Client: An aspartate sits among leucines and a phenylalanine on a helix of my target, the biotin--[biotin carboxyl-carrier protein] ligase from Ferrimicrobium. What does a nanobody need to fit that site?

The target is: MDSTTPWRIILLDETESTNRTMIDRFARISLERLVVVADHQVAGRGRRGRSFYDIPRSGLACSVLVHLPRQAAINLLPLAVANAAVLAVRALGASGIVLKWPNDLMVGGGKLGGILVDGSFDGTTYQGVLGLGLNLTATPTLVDGRTLSRLIDTLDGYTGEDFFLLRDTLLLNYLRELNDQILRLLEGRTESVLASYREFSSTLGRQVRILRPEGEVIGLAEDVDQEGCLVVKTVSGRIALHVGDVEHLGVVGDL

The starting nanobody is: EVQLVESGGGQVETGGSLRLSCQASGSISSIDLMAWFRQRPGKEREFVATIIIQFDLTTYGSSVKGRFTISRDNAKSTVYLQMNSLKPEDTAVYYCYAFTRGTRSWGQGTQVTVSS

Co-folded model of the target and the binder:
Amino acid sequence: MDSTTPWRIILLDETESTNRTMIDRFARISLERLVVVADHQVAGRGRRGRSFYDIPRSGLACSVLVHLPRQAAINLLPLAVANAAVLAVRALGASGIVLKWPNDLMVGGGKLGGILVDGSFDGTTYQGVLGLGLNLTATPTLVDGRTLSRLIDTLDGYTGEDFFLLRDTLLLNYLRELNDQILRLLEGRTESVLASYREFSSTLGRQVRILRPEGEVIGLAEDVDQEGCLVVKTVSGRIALHVGDVEHLGVVGDL
Amino acid sequence: EVQLVESGGGQVETGGSLRLSCQASGSISSIDLMAWFRQRPGKEREFVATIIIQFDLTTYGSSVKGRFTISRDNAKSTVYLQMNSLKPEDTAVYYCYAFTRGTRSWGQGTQVTVSS
């Protein structure tokens, strides 16, 4: 466990996307553990190319560069990022934060933020760019009209004037938790990562509709497996899904 | 659990400088983040500056960026706020803040008064 391993943090006033900035400007020339943080993303991207407009100084927008060996369980990396994000916000005193498979953090029925993992493999080493966006003091405008939530609404003792304090405290907590989650993957402790994800999941145990290019899947979301896939029990048997847009079906208490 | 003691406040003319100090109980190498806030008369408490101790990463509120500098001295368990080019609008009670492992600590505050 190496909580003292140095992160190098690059703080930008503005960028189009922290993942793209990391990929274009830093990933090819660095072996360091780099973090890019932006006060403003003007063209932030979600999963599957979705776009939204960000409000300056309203959220955490960061990308973390990691290098992992071939034997690491890189398929679980998005889950490890998700776990770290939940733990980081809870360390601020937030409650009610849950995960919606595959990439969403939720609170109070609204989307608090999302995760985007980009990566490449150079034959021996996986290079991952781990994007995290969290709504802190205001919410961006989303094209698809989804309900959004703010972290500040879950905390006591913060006001909108506390954006930088909230952002920097959260960043510190997140980097600490992310380092621990990645170490678990490096040490082969994959069941520990899965157990945390299952604990935080709002998708497991629910009837779901999952939209994919191959067609929709409807069934009970039962588990996440060792490959990070969502296991859904359908009328024709169990299917493991690597990606998809999830709609929670059902009753009162959905997040 | 961390106790914080501010000092260095006082009265200064417009354009002058002051340095505030915040001494923490124990070693500041064990503190995750320290910050300065201020409360101007009739206003809500306002963020001034923060430092993530491990990374020496500093962030400033827009009204003070370029004029104020947050720094630390680990040997003295102290964080400083160097305030230059002071304006009447900087008149406030200044509070030190620390965050460690989910625990938030506040100092009692020190008054800064900038006269025109």
């Amino acid at each position: 466990m190496d909580s003292t391993t140095p992160w190098r943090i690059i703080l930008l006033d503005e960028t189009e996307s922290t993942n793209r900035t990391m990929i274009d400007r830093f990933a090819r020339i660095s072996l360091e553990r780099l973090v890019v943080v932006a006060d403003h993303q003007v063209a932030g991207r979600g999963r599957r190319g979705r776009s939204f407009y960000d409000i300056p100084r309203s959220g955490l927008a960061c990308s973390v560069l990691v290098h992992l060996p071939r034997q690491a369980a890189i398929n679980l990396l998005p889950l490890a990022v998700a776990n770290a994000a939940v733990l980081a916000v809870r360390a601020l005193g937030a409650s009610g934060i849950v995960l919606k498979w595959p990439n969403d953090l939720m609170v109070g029925g609204g989307k608090l933020g999302g995760i985007l993992v980009d990566g490449s493999f150079d034959g021996t080493t996986y290079q991952g760019v781990l994007g995290l966006g969290l709504n802190l003091t205001a919410t961006p405008t989303l094209v698809d009209g989804r309900t959004l939530s703010r972290l500040i609404d879950t905390l006591d003792g913060y006001t909108g004037e506390d954006f930088f304090l909230l952002r920097d405290t959260l960043l510190l907590n997140y980097l600490r938790e992310l380092n621990d989650q990645i170490l678990r993957l490096l040490e082969g402790r994959t069941e520990s990562v899965l157990a945390s994800y299952r604990e935080f999941s709002s998708t497991l145990g629910r009837q779901v509709r999952i939209l994919r290019p191959e067609g929709e899947v409807i069934g009970l979301a039962e588990d996440v497996d060792q490959e990070g896939c969502l296991v859904v029990k359908t009328v024709s048997g169990r299917i493991a899904l690597h990606v998809g847009d999830v709609e929670h079906l059902g009753v009162v208490g959905d997040l | 659990e961390v106790q914080l003691v501010e000092s260095g406040g006082g009265q200064v003319e417009t354009g002058g400088s002051l340095r505030l100090s915040c001494q923490a109980s124990g070693s500041i190498s064990s503190i995750d983040l320290m910050a300065w806030f201020r409360q101007r008369p009739g206003k809500e408490r306002e963020f001034v500056a923060t430092i993530i101790i491990q990374f020496d990463l500093t962030t400033y509120g827009s009204s003070v960026k370029g004029r104020f500098t947050i720094s630390r001295d680990n040997a003295k368990s102290t964080v400083y706020l160097q305030m230059n080019s002071l304006k009447p609008e900087d008149t406030a009670v200044y509070y030190c803040y620390a965050f460690t492992r989910g625990t938030r600590s506040w100092g009692q505050g020190t008054q800064v008064t900038v006269s025109s």

Consultant: That aspartate is target D168, numbering each chain sequentially rather than by an antibody scheme. All structures and outcomes here are predictions, with no measurements behind them.

Client: With F to R at binder position 99, is less affinity predicted?

Consultant: Yes, less is predicted. In CDR3, F99 rests against target T169. Arginine keeps that contact and adds a hydrogen bond to target N173, which apparently cannot make up for losing the aromatic ring. F99 stays.

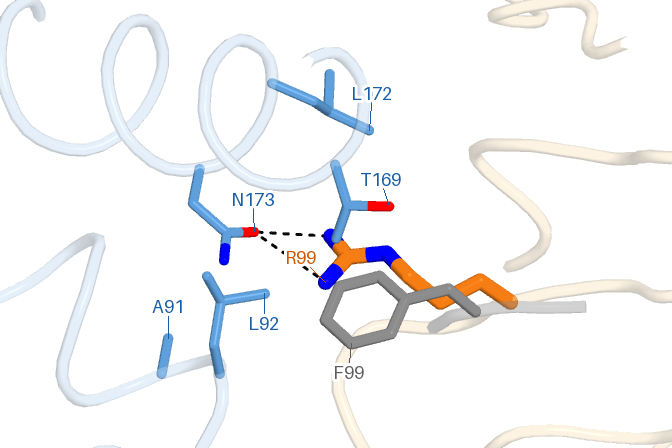
F to R at position 99 near target T169 and N173, with the old side chain gray, the new one orange and target residues blue. The close-ups each come from a single predicted structure, whose polar contacts are dashed; the description keeps to bonds found in a majority of the models.

Client: True or false: G to W at position 102 weakens predicted binding.

Consultant: True, it is expected to bind less well. This CDR3 glycine only grazes target A91, and the tryptophan variant cannot be placed reliably. Bulk or lost backbone freedom may be responsible.

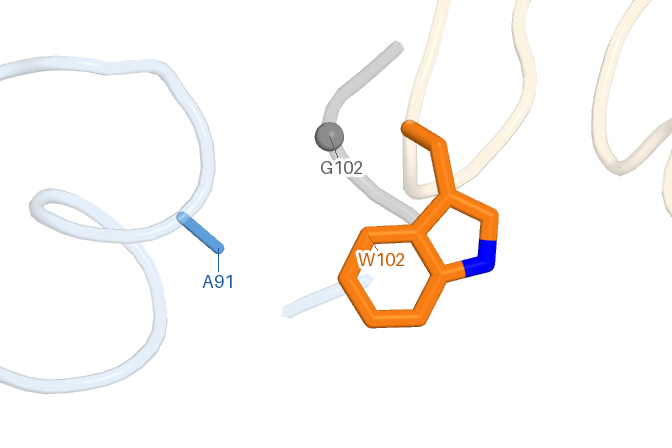
G to W at position 102, beside target A91.

Client: How does T to N at position 59 stack up?

Consultant: Behind the starting design in predicted binding. Both side chains, in CDR2, touch target F164 and hydrogen-bond to D168. Binder F47 loses contact with target L165, so the fit may shift.

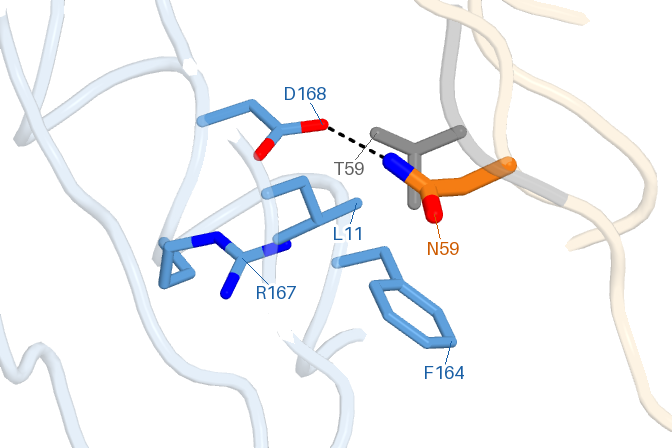
T to N at position 59, with target F164 and D168.

Client: With Y to R at position 97, does the binder still hold on as well?

Consultant: Yes, about as well, as modelled. Y97 in CDR3 lies against target L165, which arginine hardly reaches. Binder F99 moves from target T169 to L165, perhaps compensating, while binder R104 loses its bond to target D156. Y97 stays.

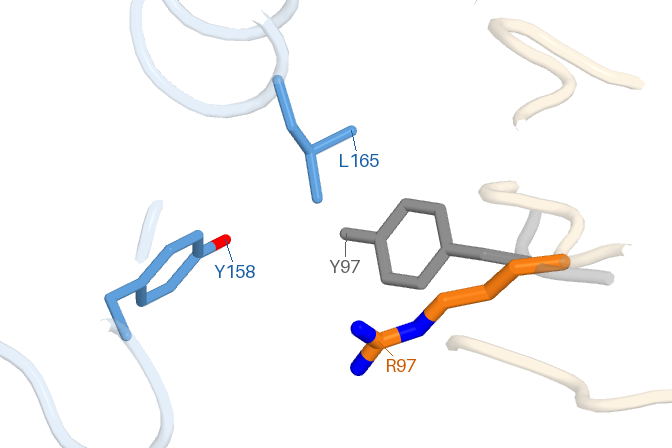
Y to R at position 97, with target Y158 and L165.

Client: Does D to T at position 32 leave less affinity?

Consultant: Yes, far less is predicted. D32 in CDR1 touches target L172 and forms a salt bridge with R176. The variant has no dependable structure, so I cannot blame a particular contact. Threonine's branched shape may fit poorly.

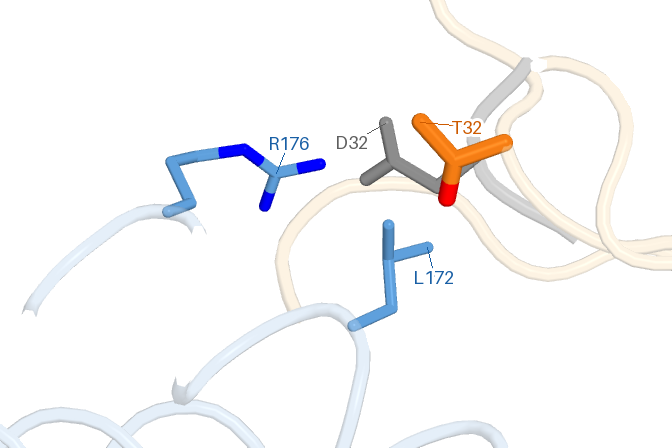
D to T at position 32, with target L172 and R176.

Client: True or false: with L to F at position 57, the nanobody no longer binds as well.

Consultant: False, it is predicted to bind better. In CDR2, leucine reaches only target I9, whereas phenylalanine also meets L11 and D168, probably filling this largely hydrophobic patch more fully. Binder R104 also gains a hydrogen bond to the backbone of target G157. This becomes the best design so far.

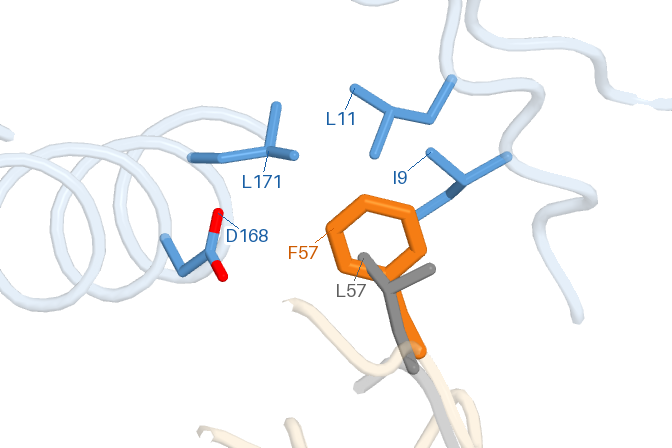
L to F at position 57, with target I9, L11 and D168.

Client: How does R to L at position 104 compare with that design?

Consultant: It falls behind in computed binding. R104 in CDR3 hydrogen-bonds to the backbone of target D156 and G157 and leans on Y158. Leucine's side chain cannot donate such bonds and finds no lasting contact, which likely explains the loss.

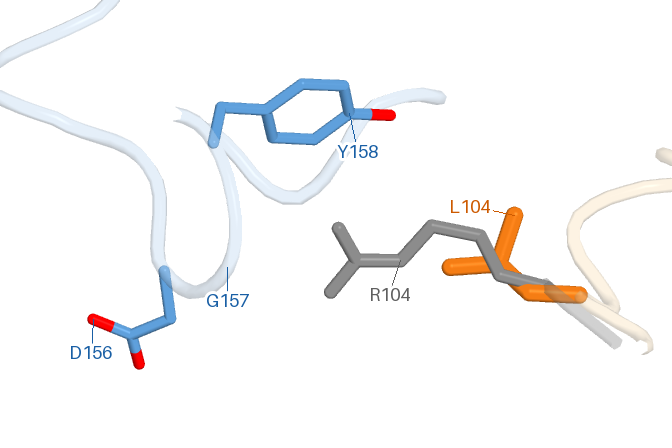
R to L at position 104, with target D156, G157 and Y158.

Client: Does the binder hold on as well with I to T at position 28?

Consultant: Yes, predicted binding is about the same. Neither side chain at this CDR1 position engages the target consistently, and I28 stays.

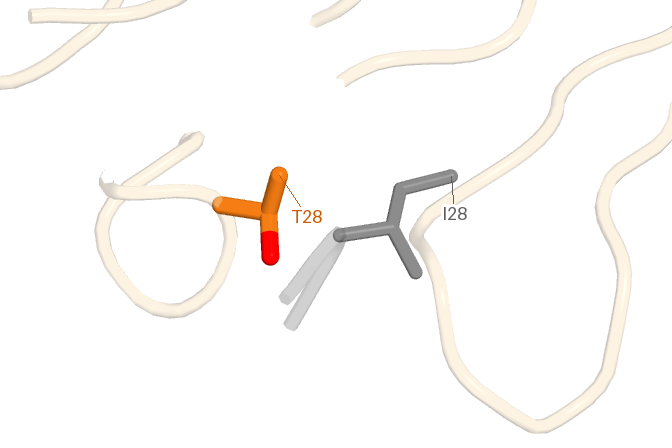
I to T at position 28, with the old binder laid onto the new pose and no target residue close enough to draw.

Client: Does T to F at position 59 leave less affinity?

Consultant: Yes, far less is expected. Threonine touches target F164 and bonds to D168, while the variant's placement is uncertain. The ring offers no hydroxyl and may crowd the site.

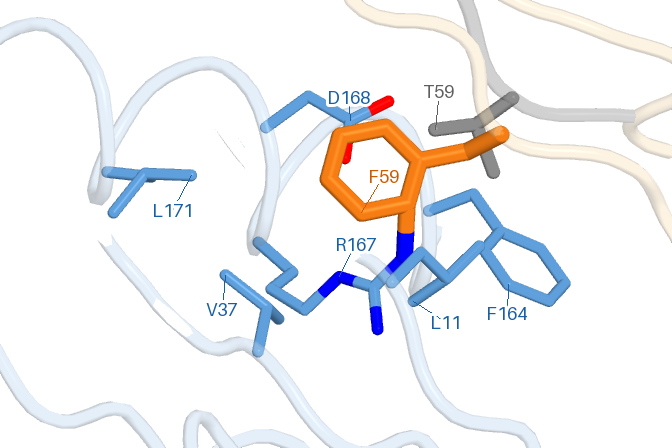
T to F at position 59, with target F164, R167 and D168.

Client: True or false: F to E at position 57 weakens binding.

Consultant: True, and the predicted drop is large. No trustworthy structure emerges, but glutamate would put a negative charge where the ring meets target I9, L11 and the acidic D168, plausibly a poor match for all of them.

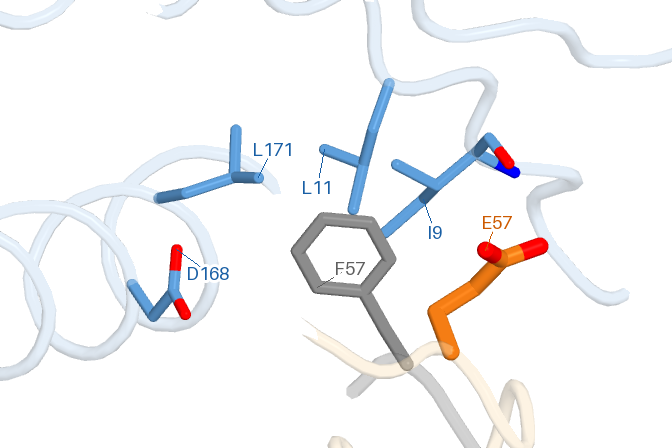
F to E at position 57, with target I9, L11 and D168.

Client: Where does T to V at position 59 stand?

Consultant: Far behind the best design so far in modelled binding, with no reliable placement. Valine is nearly threonine's shape, with a methyl in place of the hydroxyl. That suggests the hydrogen bond to target D168 matters, and matching size is not enough.

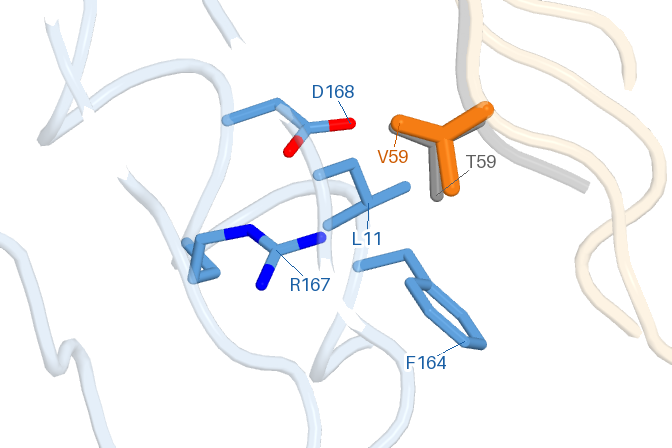
T to V at position 59, with target F164 and D168.

Client: With D to A at position 32, does it still hold on as well?

Consultant: Yes, about as well, by prediction. Alanine keeps the contact with target L172 and gives up the salt bridge to R176. The bridge therefore looks dispensable, and threonine's trouble more likely lies in its shape. D32 stays.

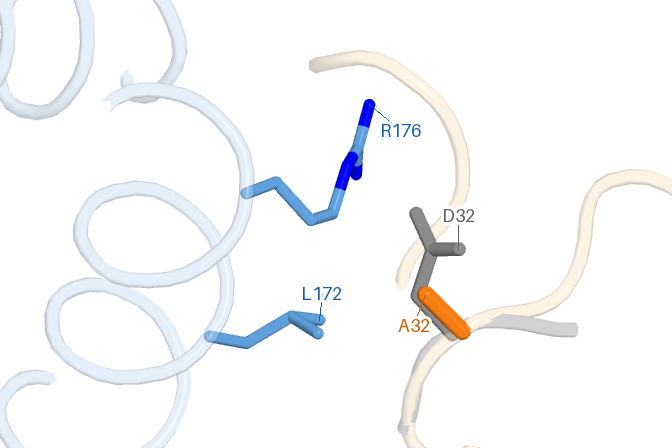
D to A at position 32, with target L172 and R176.

Client: Is less affinity retained with F to R at position 57?

Consultant: Yes, far less is predicted, and the variant's contacts are uncertain. A positive charge might seem to suit target D168, but both charges fare badly here, suggesting that covering target I9 and L11 matters more.

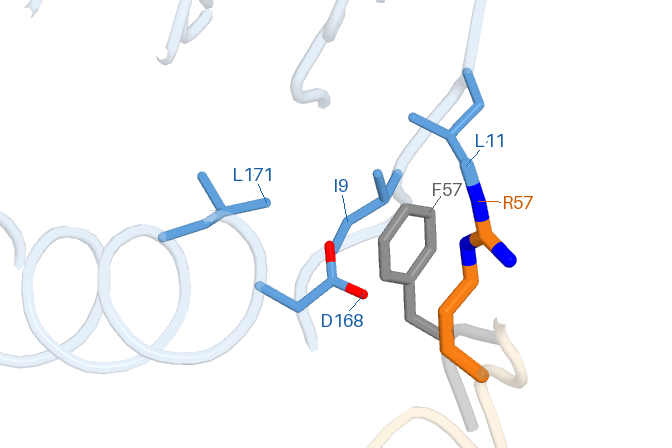
F to R at position 57, with target I9, L11 and D168.

Client: True or false: with T to I at position 58, it no longer binds as well.

Consultant: False, predicted binding improves. Neither residue at this CDR2 position stays in touch with the target, so the contacts do not explain the gain. I58 joins F57 in the best design so far.

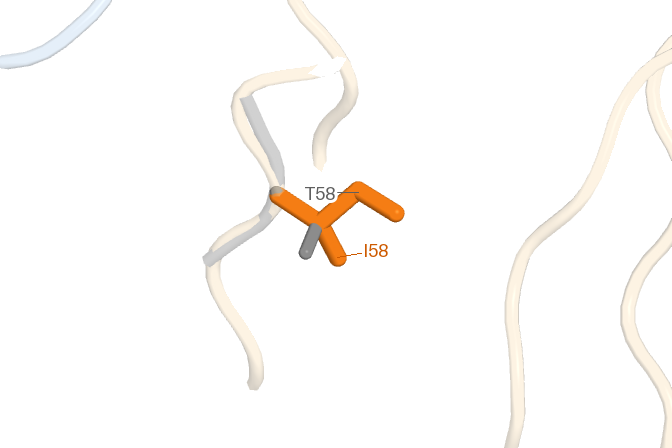
T to I at position 58, with no target residue close enough to draw.

Client: How does F to Y at position 99 stack up against that?

Consultant: Ahead in predicted binding. Tyrosine keeps the ring against target T169, reaches L172 and hydrogen-bonds to N173. Elsewhere, binder R101 gains contact with target R176, and binder F55 loses contact with target L172. Arginine also bonds to N173, so the benefit seems to require ring and bond together. This replacement is carried forward.

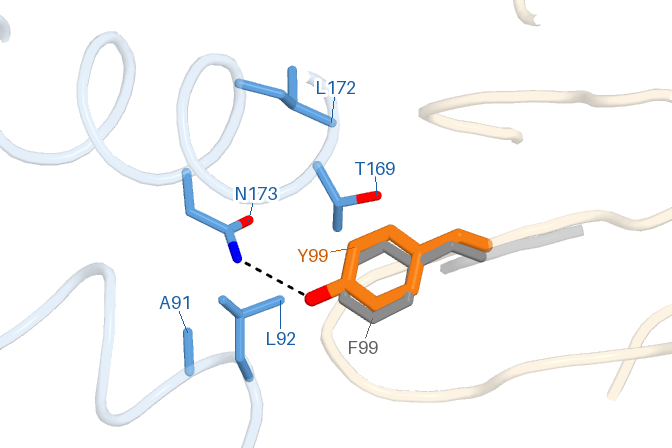
F to Y at position 99, with target T169, L172 and N173.

Client: Does it hold on as well with T to Q at position 59?

Consultant: No, it is expected to hold on far less well. Glutamine still touches target F164 but loses the bond to D168, perhaps because it is too long. Binder T50 also loses its bond to D168 and its contact with target L165, and binder K65 loses a salt bridge to target D13.

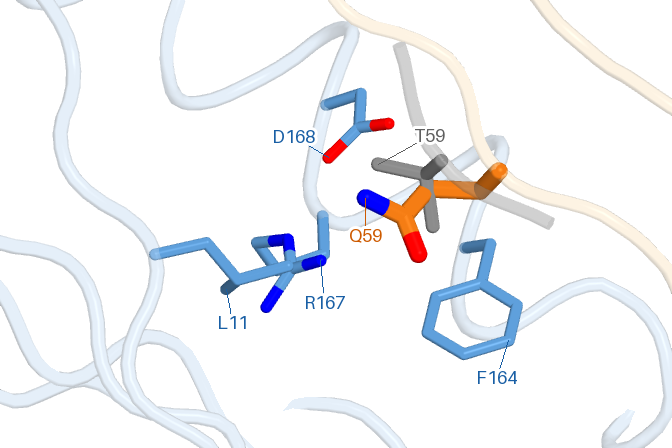
T to Q at position 59, with target F164 and D168.

Client: Does F to Y at position 55 leave less affinity?

Consultant: No, computed affinity is about the same. The CDR2 ring still meets target W7 and I9 but loses L175, while binder R45 gains a hydrogen bond to the backbone of target G157. These changes may offset each other. F55 stays.

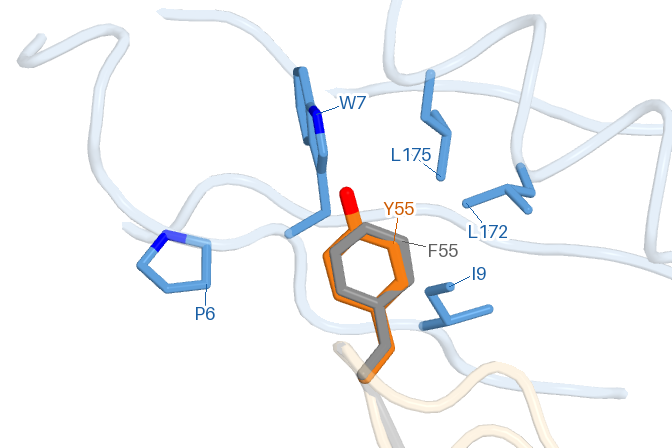
F to Y at position 55, with target W7, I9 and L175.

Client: Which design comes out best from these steps?

Consultant: The one combining L to F at position 57, T to I at position 58 and F to Y at position 99. It is predicted to bind far better than the start, with a confidently modelled interface.

Its sequence is: EVQLVESGGGQVETGGSLRLSCQASGSISSIDLMAWFRQRPGKEREFVATIIIQFDFITYGSSVKGRFTISRDNAKSTVYLQMNSLKPEDTAVYYCYAYTRGTRSWGQGTQVTVSS

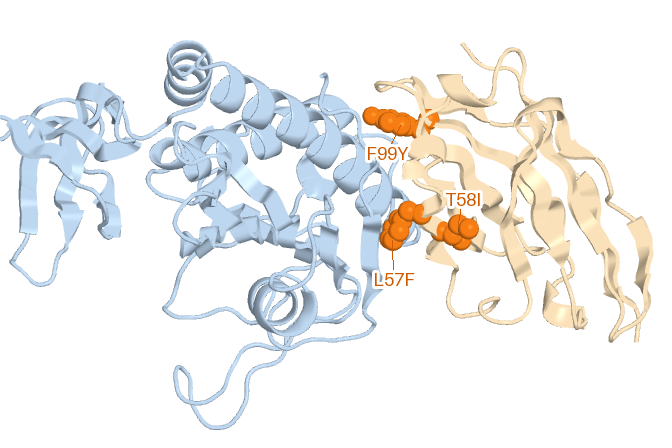
The whole final complex, with the target pale blue, the binder pale orange and side chains that differ from the start as orange spheres.

Client: So what does this target want from a binder?

Consultant: The predictions favor hydrophobic cover around target D168, with hydrogen bonds to it from binder T50 and T59. At position 59, threonine beats every alternative tried, probably by being both compact and a hydrogen-bond donor. They also favor phenylalanine at 57 against target I9, L11 and L171, tyrosine at 99 to reach target N173, and arginine at 104 for the backbone of target D156 and G157. Isoleucine at 58 helps for unclear reasons. Binder F37, F47 and Y97 cover target F164 and L165, though position 97 tolerates arginine, as 55 does tyrosine and 32 alanine.

The replacements to avoid, on these predictions, are a charge at 57, anything larger or without a hydroxyl at 59, threonine at 32, arginine at 99, tryptophan at 102 and leucine at 104.